# A minibinder for a TFIIB cyclin-related protein

The target is the transcription factor TFIIB cyclin-related protein from Natrialbaceae.

Target sequence: MGQRHLEMSAEPTIDCAARRLGVESTVDVARAAFDHAGEMATLECGHTAAVLGAVRLAARRTGVGEPAPERLAESFDVDPERVVAADEVLATYLSPPADQDEIRSLRRTLVVAREVRAAVERGRNAGPELPGSHLADAAPFLLARASSHLDSRTDREYPGLETAALRDHIERLEADLELARLGTKLYTLVDED

Starting binder sequence: SSEELLERFIKKAERLISKIEKEGSDEDFDKLYDLMEEVQATGDDTEEFHELRWSIAVFIYAH

Structure prediction before any mutation:
């Protein structure tokens, strides 16, 4: 006569853990890492720690921001040191990210390229002229500094700022940044899906 | 509101840029890139948001 079930297993899946932590966008990356080396992390640290370690690793490598291991462990009743150890085990089976200087250089270039594209698409001829006197009124400090660094001799009828070429360049920068953050192995694993 | 959000972005950008010009660090530039990504994520196409993004981009380009 017992009630058959219910119990629950508190064992999370990758999807469940990512949802509970509000990092659903990392699921594909976390799953790729776990599919690749999750058995090794499970053997060393336990299954729940391996799942949380994969989510933690994915959040770090996608730039979403890794949850503190203590919060992960408290939410799932697991030793935080095991979560950190599992994250480290998974990382040993993956290529490292590029160094921070490379990631920063890619971020800088991408941010600027996106705004150049936006300006061209709005019909502005790639000049450094800033639109709108109301930004000058609302944030004169920013505009004054921006103006002192701009040379009005930018290429005004410059054939190198074609929209399609710029869009292709941005797509390449986005892929390069993703590769730099994930590392070669994890990037390849995510891309195969 | 959209106008309140823009005002908060402008103030944050002004403080960050002032700090960078005084004593810039890689971490302060990281925060400026984070701010730019946040502004871009709003998806707001008004001239005011474009001007803010462009001002930040020009500063980044110059440094």
């Amino acid at each position: 006569m017992g009630q058959r079930h219910l119990e629950m297993s508190a064992e999370p899946t990758i999807d469940c853990a990512a949802r509970r932590l509000g990092v659903e966008s990392t699921v594909d990356v976390a799953r790729a890492a776990f599919d690749h080396a999750g058995e090794m992390a499970t053997l060393e640290c336990g299954h729940t720690a391996a799942v949380l370690g994969a989510v933690r690793l994915a959040a770090r490598r996608t730039g979403v921001g890794e949850p503190a291991p203590e919060r992960l462990a408290e939410s799932f009743d697991v030793d935080p040191e095991r979560v950190v150890a599992a994250d480290e085990v998974l990382a040993t089976y993956l290529s490292p990210p590029a160094d921070q200087d490379e990631i920063r250089s890619l971020r800088r270039t991408l941010v600027v390229a996106r705004e150049v594209r936006a300006a061209v698409e709005r019909g502005r001829n790639a000049g450094p002229e800033l639109p709108g006197s109301h930004l000058a009124d609302a944030a004169p400090f920013l505009l004054a500094r921006a103006s002192s660094h701009l040379d009005s001799r930018t290429d005004r009828e410059y054939p190198g700022l074609e929209t399609a070429a710029l869009r292709d360049h941005i797509e390449r920068l986005e892929a390069d940044l993703e590769l730099a953050r994930l590392g070669t192995k994890l990037y390849t694993l995510v891309d195969e899906d | 509101s959209s106008e309140e959000l823009l005002e908060r972005f402008i103030k944050k950008a002004e403080r960050l840029i002032s700090k960078i010009e005084k004593e810039g660090s890689d971490e302060d530039f990281d925060k400026l890139y984070d701010l730019m990504e946040e502004v871009q994520a709003t998806g707001d196409d008004t001239e005011e948001f474009h001007e803010l993004r462009w001002s930040i981009a020009v500063f980044i380009y110059a440094h």

All complex structures here are predicted, and every effect on binding is judged from those models rather than measured.

## The binder's C-terminal end, loop and acidic face

The first design carries Y61I, in binder helix 3, where the tyrosine touches target V112 and shares a backbone hydrogen bond with target R108. The mutation is expected to enhance affinity, and this becomes the working design. Isoleucine nestles among target V112, L130, H134 and L135, with a backbone hydrogen bond to H134. A smaller side chain probably fits this largely nonpolar patch more easily.

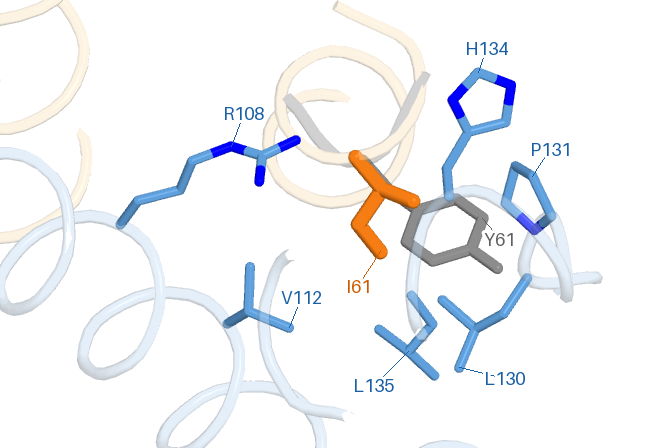
Y61I with target R108, V112, L130, H134 and L135; the old side chain is gray, the new one orange and the target's residues blue. Here and below, any dashes link polar atoms that lie close in one sampled model; a bond that most other predictions lack is treated as absent in the text.

One turn back, A57Y enlarges an alanine that rests against target E115. Predicted affinity is much lower, so alanine stays. The tyrosine reaches target V112, E115 and P131, but the binder shifts: its H50 leaves target R122, and its W54 leaves target E115 and A119. The ring seems to need more room than this position offers.

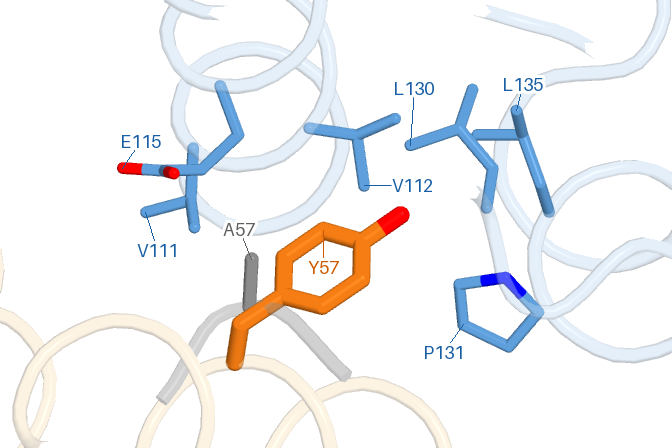
A57Y among target V111, V112, E115 and P131.

In binder helix 2, E37Q removes the charge from a glutamate that forms a salt bridge with target R107. The design comes out far behind in the prediction and is dropped. No reliable binding arrangement emerges. Since glutamine is nearly the same size as glutamate, the missing charge is the likely cause.

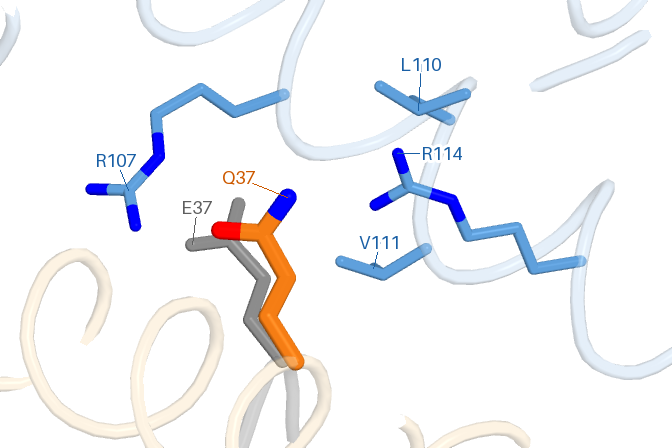
E37Q overlaid on the working design's pose, with target R107, L110, V111 and R114.

T46D alters a binder loop residue that has no consistent contact with the target. Predicted affinity is essentially unchanged, and threonine is retained. The aspartate finds no steady partner either, and a new salt bridge between binder E51 and target R124 brings no evident benefit.

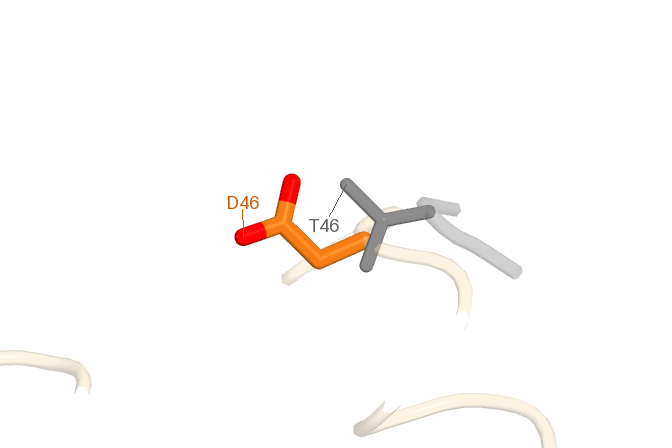
T46D, with no target residue near enough to be drawn.

D34E lengthens the binder's other acid paired with target R107. The predicted effect is strongly negative, and the working design keeps aspartate. The glutamate only grazes R107, the binder shifts, and its E47 loses a salt bridge to target R124, although its E37 gains contact with target R107 and V111. Reach apparently matters here as well as charge.

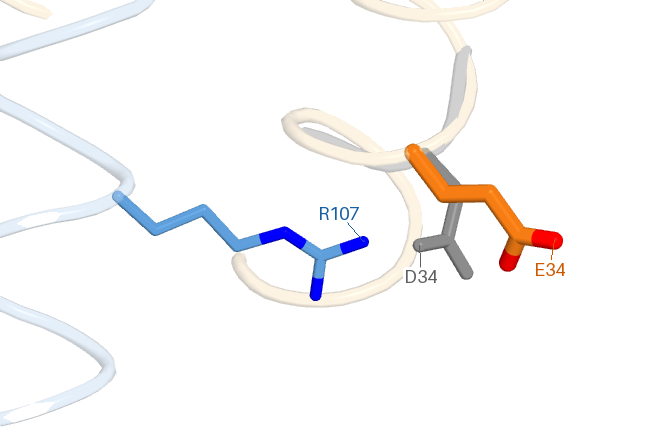
D34E beside target R107, with the earlier binder overlaid on the new pose.

## Around target E115

R53Y replaces a binder arginine that lies along target E115 and forms a salt bridge with it. This is expected to reduce affinity sharply and is not carried forward. The tyrosine makes no lasting contact, and the binder docks differently, which suggests that the charge pair helps to position helix 3.

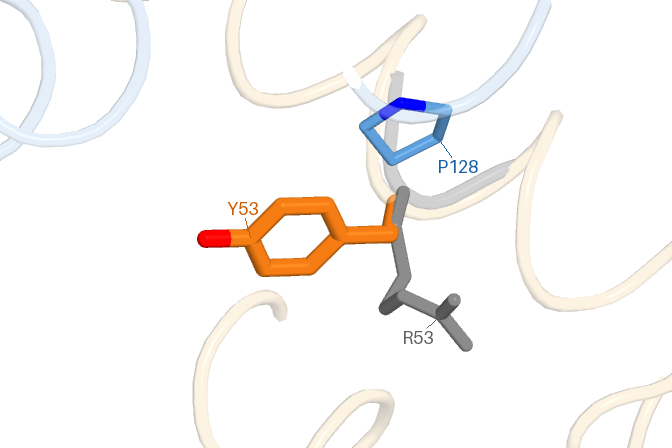
R53Y and target P128, with the earlier binder overlaid on the new pose.

Binder Q40 touches target R114 and hydrogen-bonds to the backbone of target V111. With Q40F, the design comes out about level in the prediction, and the mutation is not adopted. The phenylalanine has no steady hold on the target, so the glutamine's hydrogen bond appears to be dispensable.

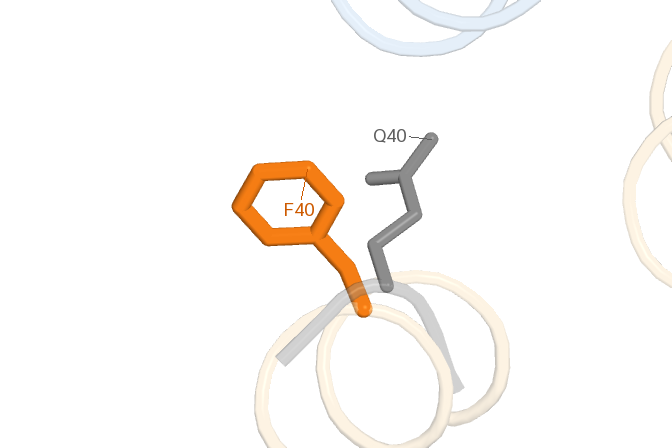
Q40F, with the earlier binder overlaid on the new pose and no target residue close enough to show.

W54L trims a binder tryptophan that spreads over target E115, A119, P128 and L130. Predicted affinity is lower, and tryptophan remains. Leucine merely brushes E115, and binder A57 loses its own contact with that residue. The broad indole probably covers a surface that leucine cannot span.

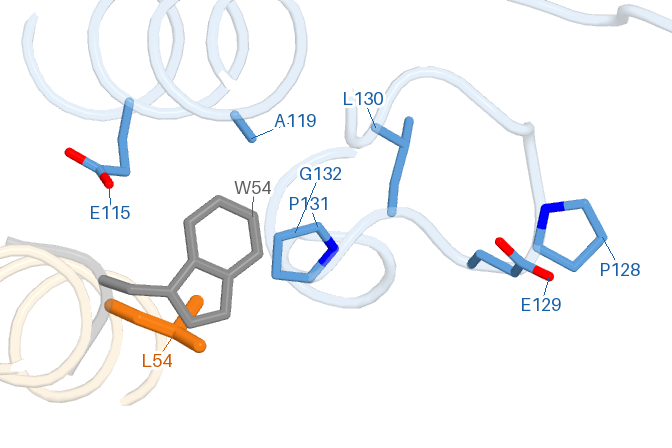
W54L with target E115, A119, P128 and L130.

Q40L again replaces the binder glutamine that meets target V111 and R114. The predicted effect is positive, and the mutation joins Y61I in the working design. Leucine makes only light contact with target R114 and E115, too little to explain the gain. Its strong preference for helices may contribute, an advantage that phenylalanine would not offer.

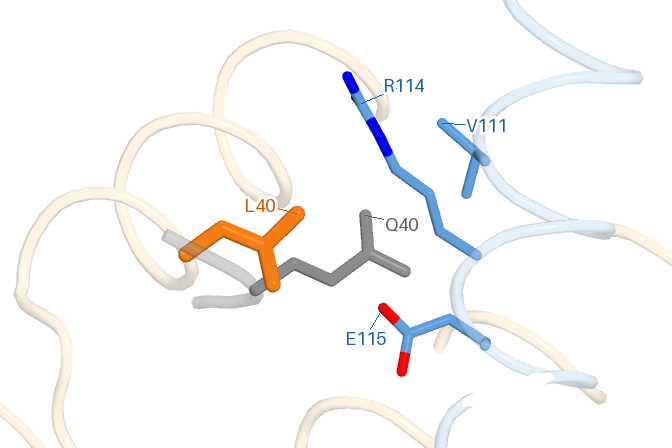
Q40L near target V111, R114 and E115.

## Binder helix 2 and target R104, R107 and R108

Y33L exchanges the binder ring lying against target R107 and R108 for a branched aliphatic group. The design falls far behind in the prediction and is set aside. Leucine still touches both arginines, and binder F29 and L40 gain contacts, but the salt bridge from binder D26 to target R104 disappears. An aromatic face may suit the flat, charged ends of arginines in a way that leucine cannot.

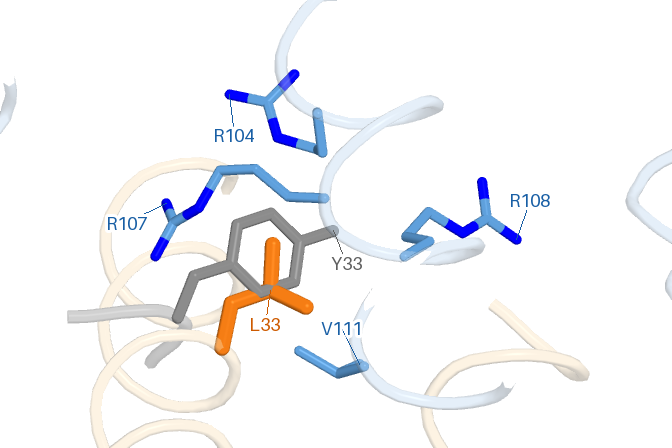
Y33L with target R104, R107, R108 and V111.

D26R reverses the charge of a binder aspartate that pairs with target R104 but also sits near the like charge of target D101. Predicted affinity is far lower, so aspartate stays. The arginine finds no stable partner. The binder shifts, its D30 trades target R104 for R108, and its Y33 and D34 lose their interactions with target R107. Attraction to R104 seems to outweigh any repulsion from D101.

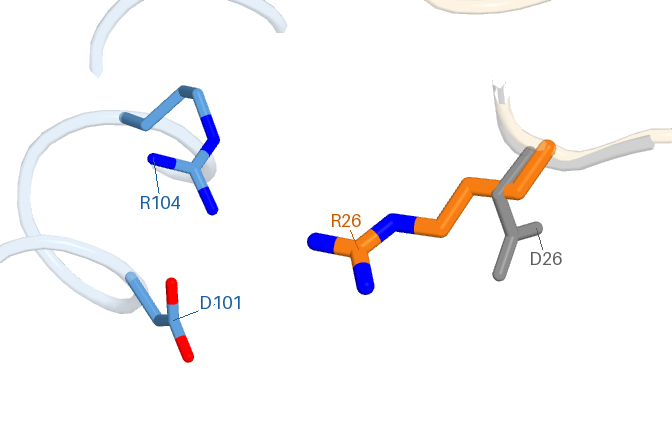
D26R near target D101 and R104, with the earlier binder overlaid on the new pose.

E37R puts a positive charge in place of the binder glutamate bridged to target R107. A large loss of affinity is expected, and the mutation is discarded. The binder cannot be placed with any certainty. Repulsion from R107 may play a part, though E37Q suggests that losing the acid is enough.

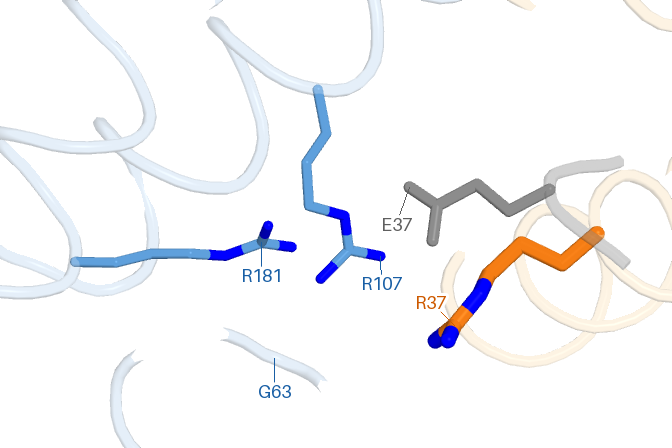
E37R with target G63, R107 and R181.

## The binder's ring side chains

W54N substitutes a small amide for the binder tryptophan, which in the working design covers target E115, A119 and L130. The predicted effect is negative, and tryptophan is kept. Asparagine scarcely reaches E115. Binder M36, R53 and I60 lose packing contacts, while Y33 and L40 gain some. With both a polar and a nonpolar replacement behind, the size of the ring is probably what counts.

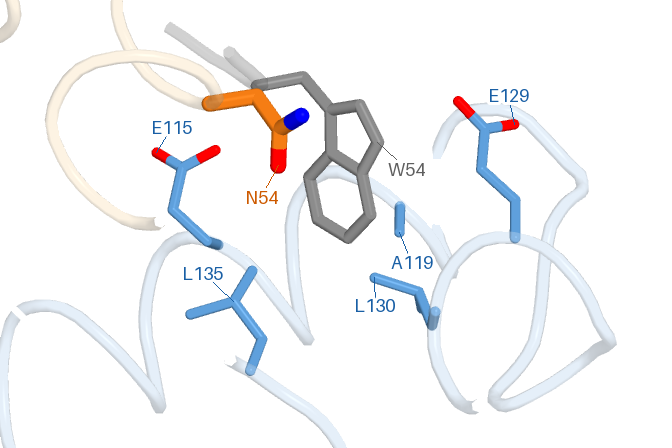
W54N beside target E115, A119 and L130.

Binder H50 leans on target R122 and hydrogen-bonds to it, and H50E places an acid there. Predicted affinity drops steeply, leaving histidine in the working design. The glutamate does form a salt bridge with R122, but binder E47 loses its own, and binder M36 parts from target E115. The two acids may be competing for one arginine.

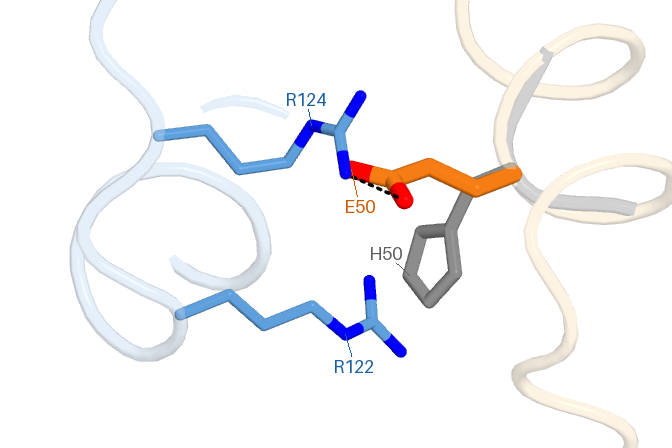
H50E near target R122 and R124, with the earlier binder overlaid on the new pose.

Y33Q puts a flexible polar side chain where the binder tyrosine meets target R107 and R108. This mutation is expected to reduce affinity greatly and is left out. The model yields no dependable complex. Taken with Y33L, the result suggests that neither hydrogen bonding nor nonpolar bulk alone can stand in for the ring.

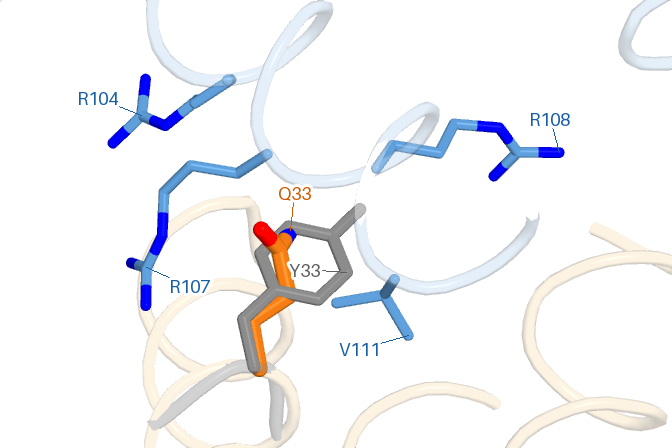
Y33Q overlaid on the working design's pose, with target R104, R107, R108 and V111.

## Along the target helix from E115 to R104

A57N adds an amide to the binder alanine facing target E115. In the prediction it comes out far behind, and alanine is retained. No well-defined binding mode is found. Asparagine and tyrosine differ chemically but are both larger than alanine, so crowding is the simplest explanation.

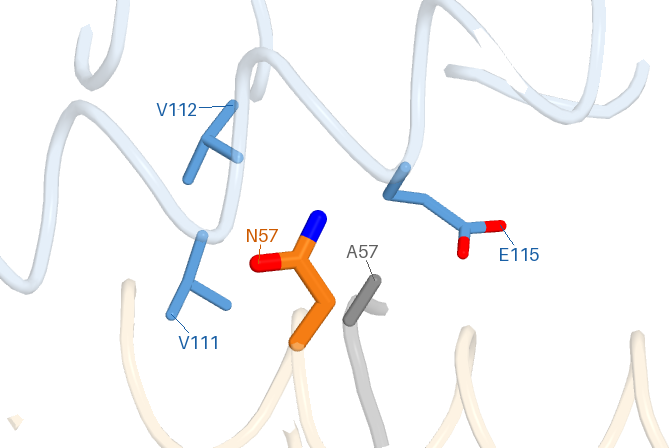
A57N with target V111, V112 and E115.

I61Q makes a polar residue of the binder isoleucine, which now touches target V112 and H134. The predicted effect is roughly neutral, and isoleucine stays. Glutamine contacts target A138 and shares a backbone hydrogen bond with target R108. The earlier gain at this position may therefore owe more to removing the bulky tyrosine than to hydrophobic contact.

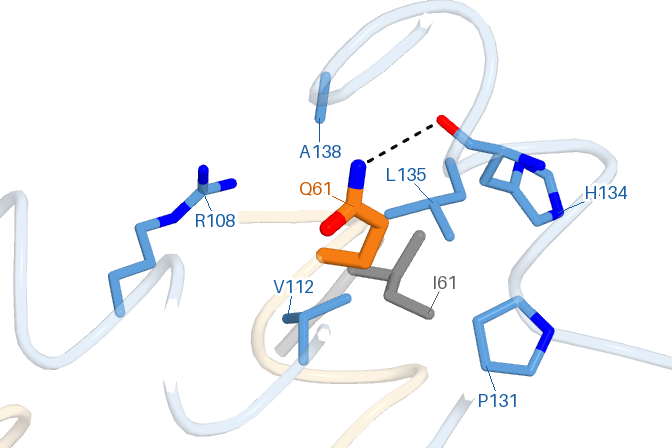
I61Q among target R108, V112, H134 and A138.

D30H replaces a binder aspartate that lies against target R104 in a salt bridge. Predicted affinity is much lower, and the working design is unchanged. Histidine touches target I103 and R104 and hydrogen-bonds to target R107, while binder F29 and Y33 also gain contacts. These additions apparently cannot make up for the lost charge pair.

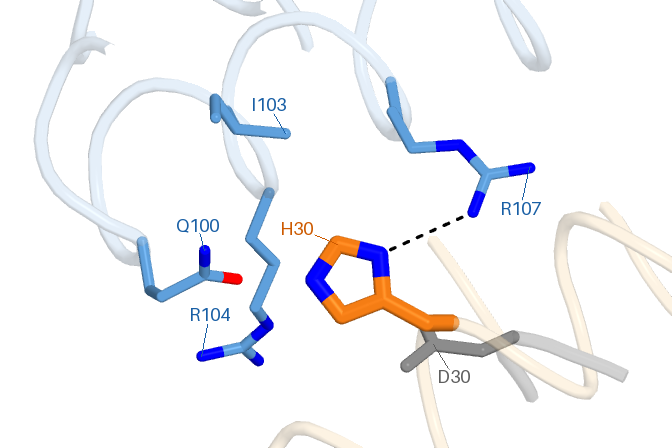
D30H with target Q100, I103, R104 and R107.

## The interface as a whole

The best design of the series carries Y61I and Q40L. Its interface is modelled with confidence, and its predicted affinity is far higher than that of the starting binder.

Final binder sequence: SSEELLERFIKKAERLISKIEKEGSDEDFDKLYDLMEEVLATGDDTEEFHELRWSIAVFIIAH

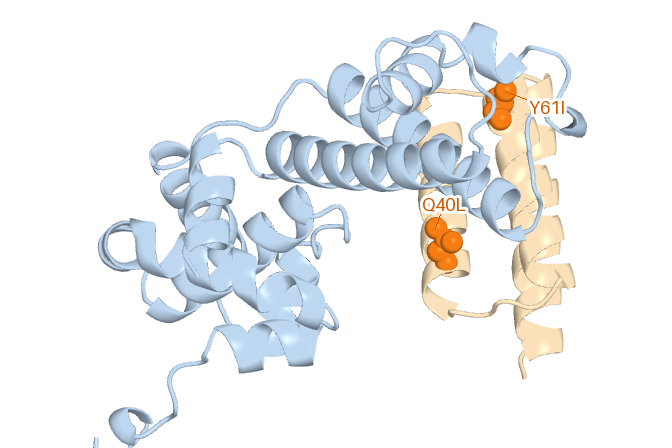
The whole final complex, with the target pale blue, the binder pale orange and the side chains of binder L40 and I61 as orange spheres.

The predictions favor a binder that meets the target's arginines with well-placed acids: D26 and D30 for target R104, and D34 and E37 for target R107, with the shorter aspartate preferred at 34. Binder R53 supplies the opposite charge for target E115. Rings are favored alongside these pairs, with binder Y33 against target R107 and R108, H50 against target R122, and W54 across target E115, A119 and L130.

Binder position 57 is best kept small. There is more latitude at 40, where leucine leads, and at 61, where isoleucine and glutamine fare about equally. The models argue against removing or reversing the paired charges, replacing the rings at 33, 50 and 54, or enlarging A57, even when the substitute makes new contacts of its own.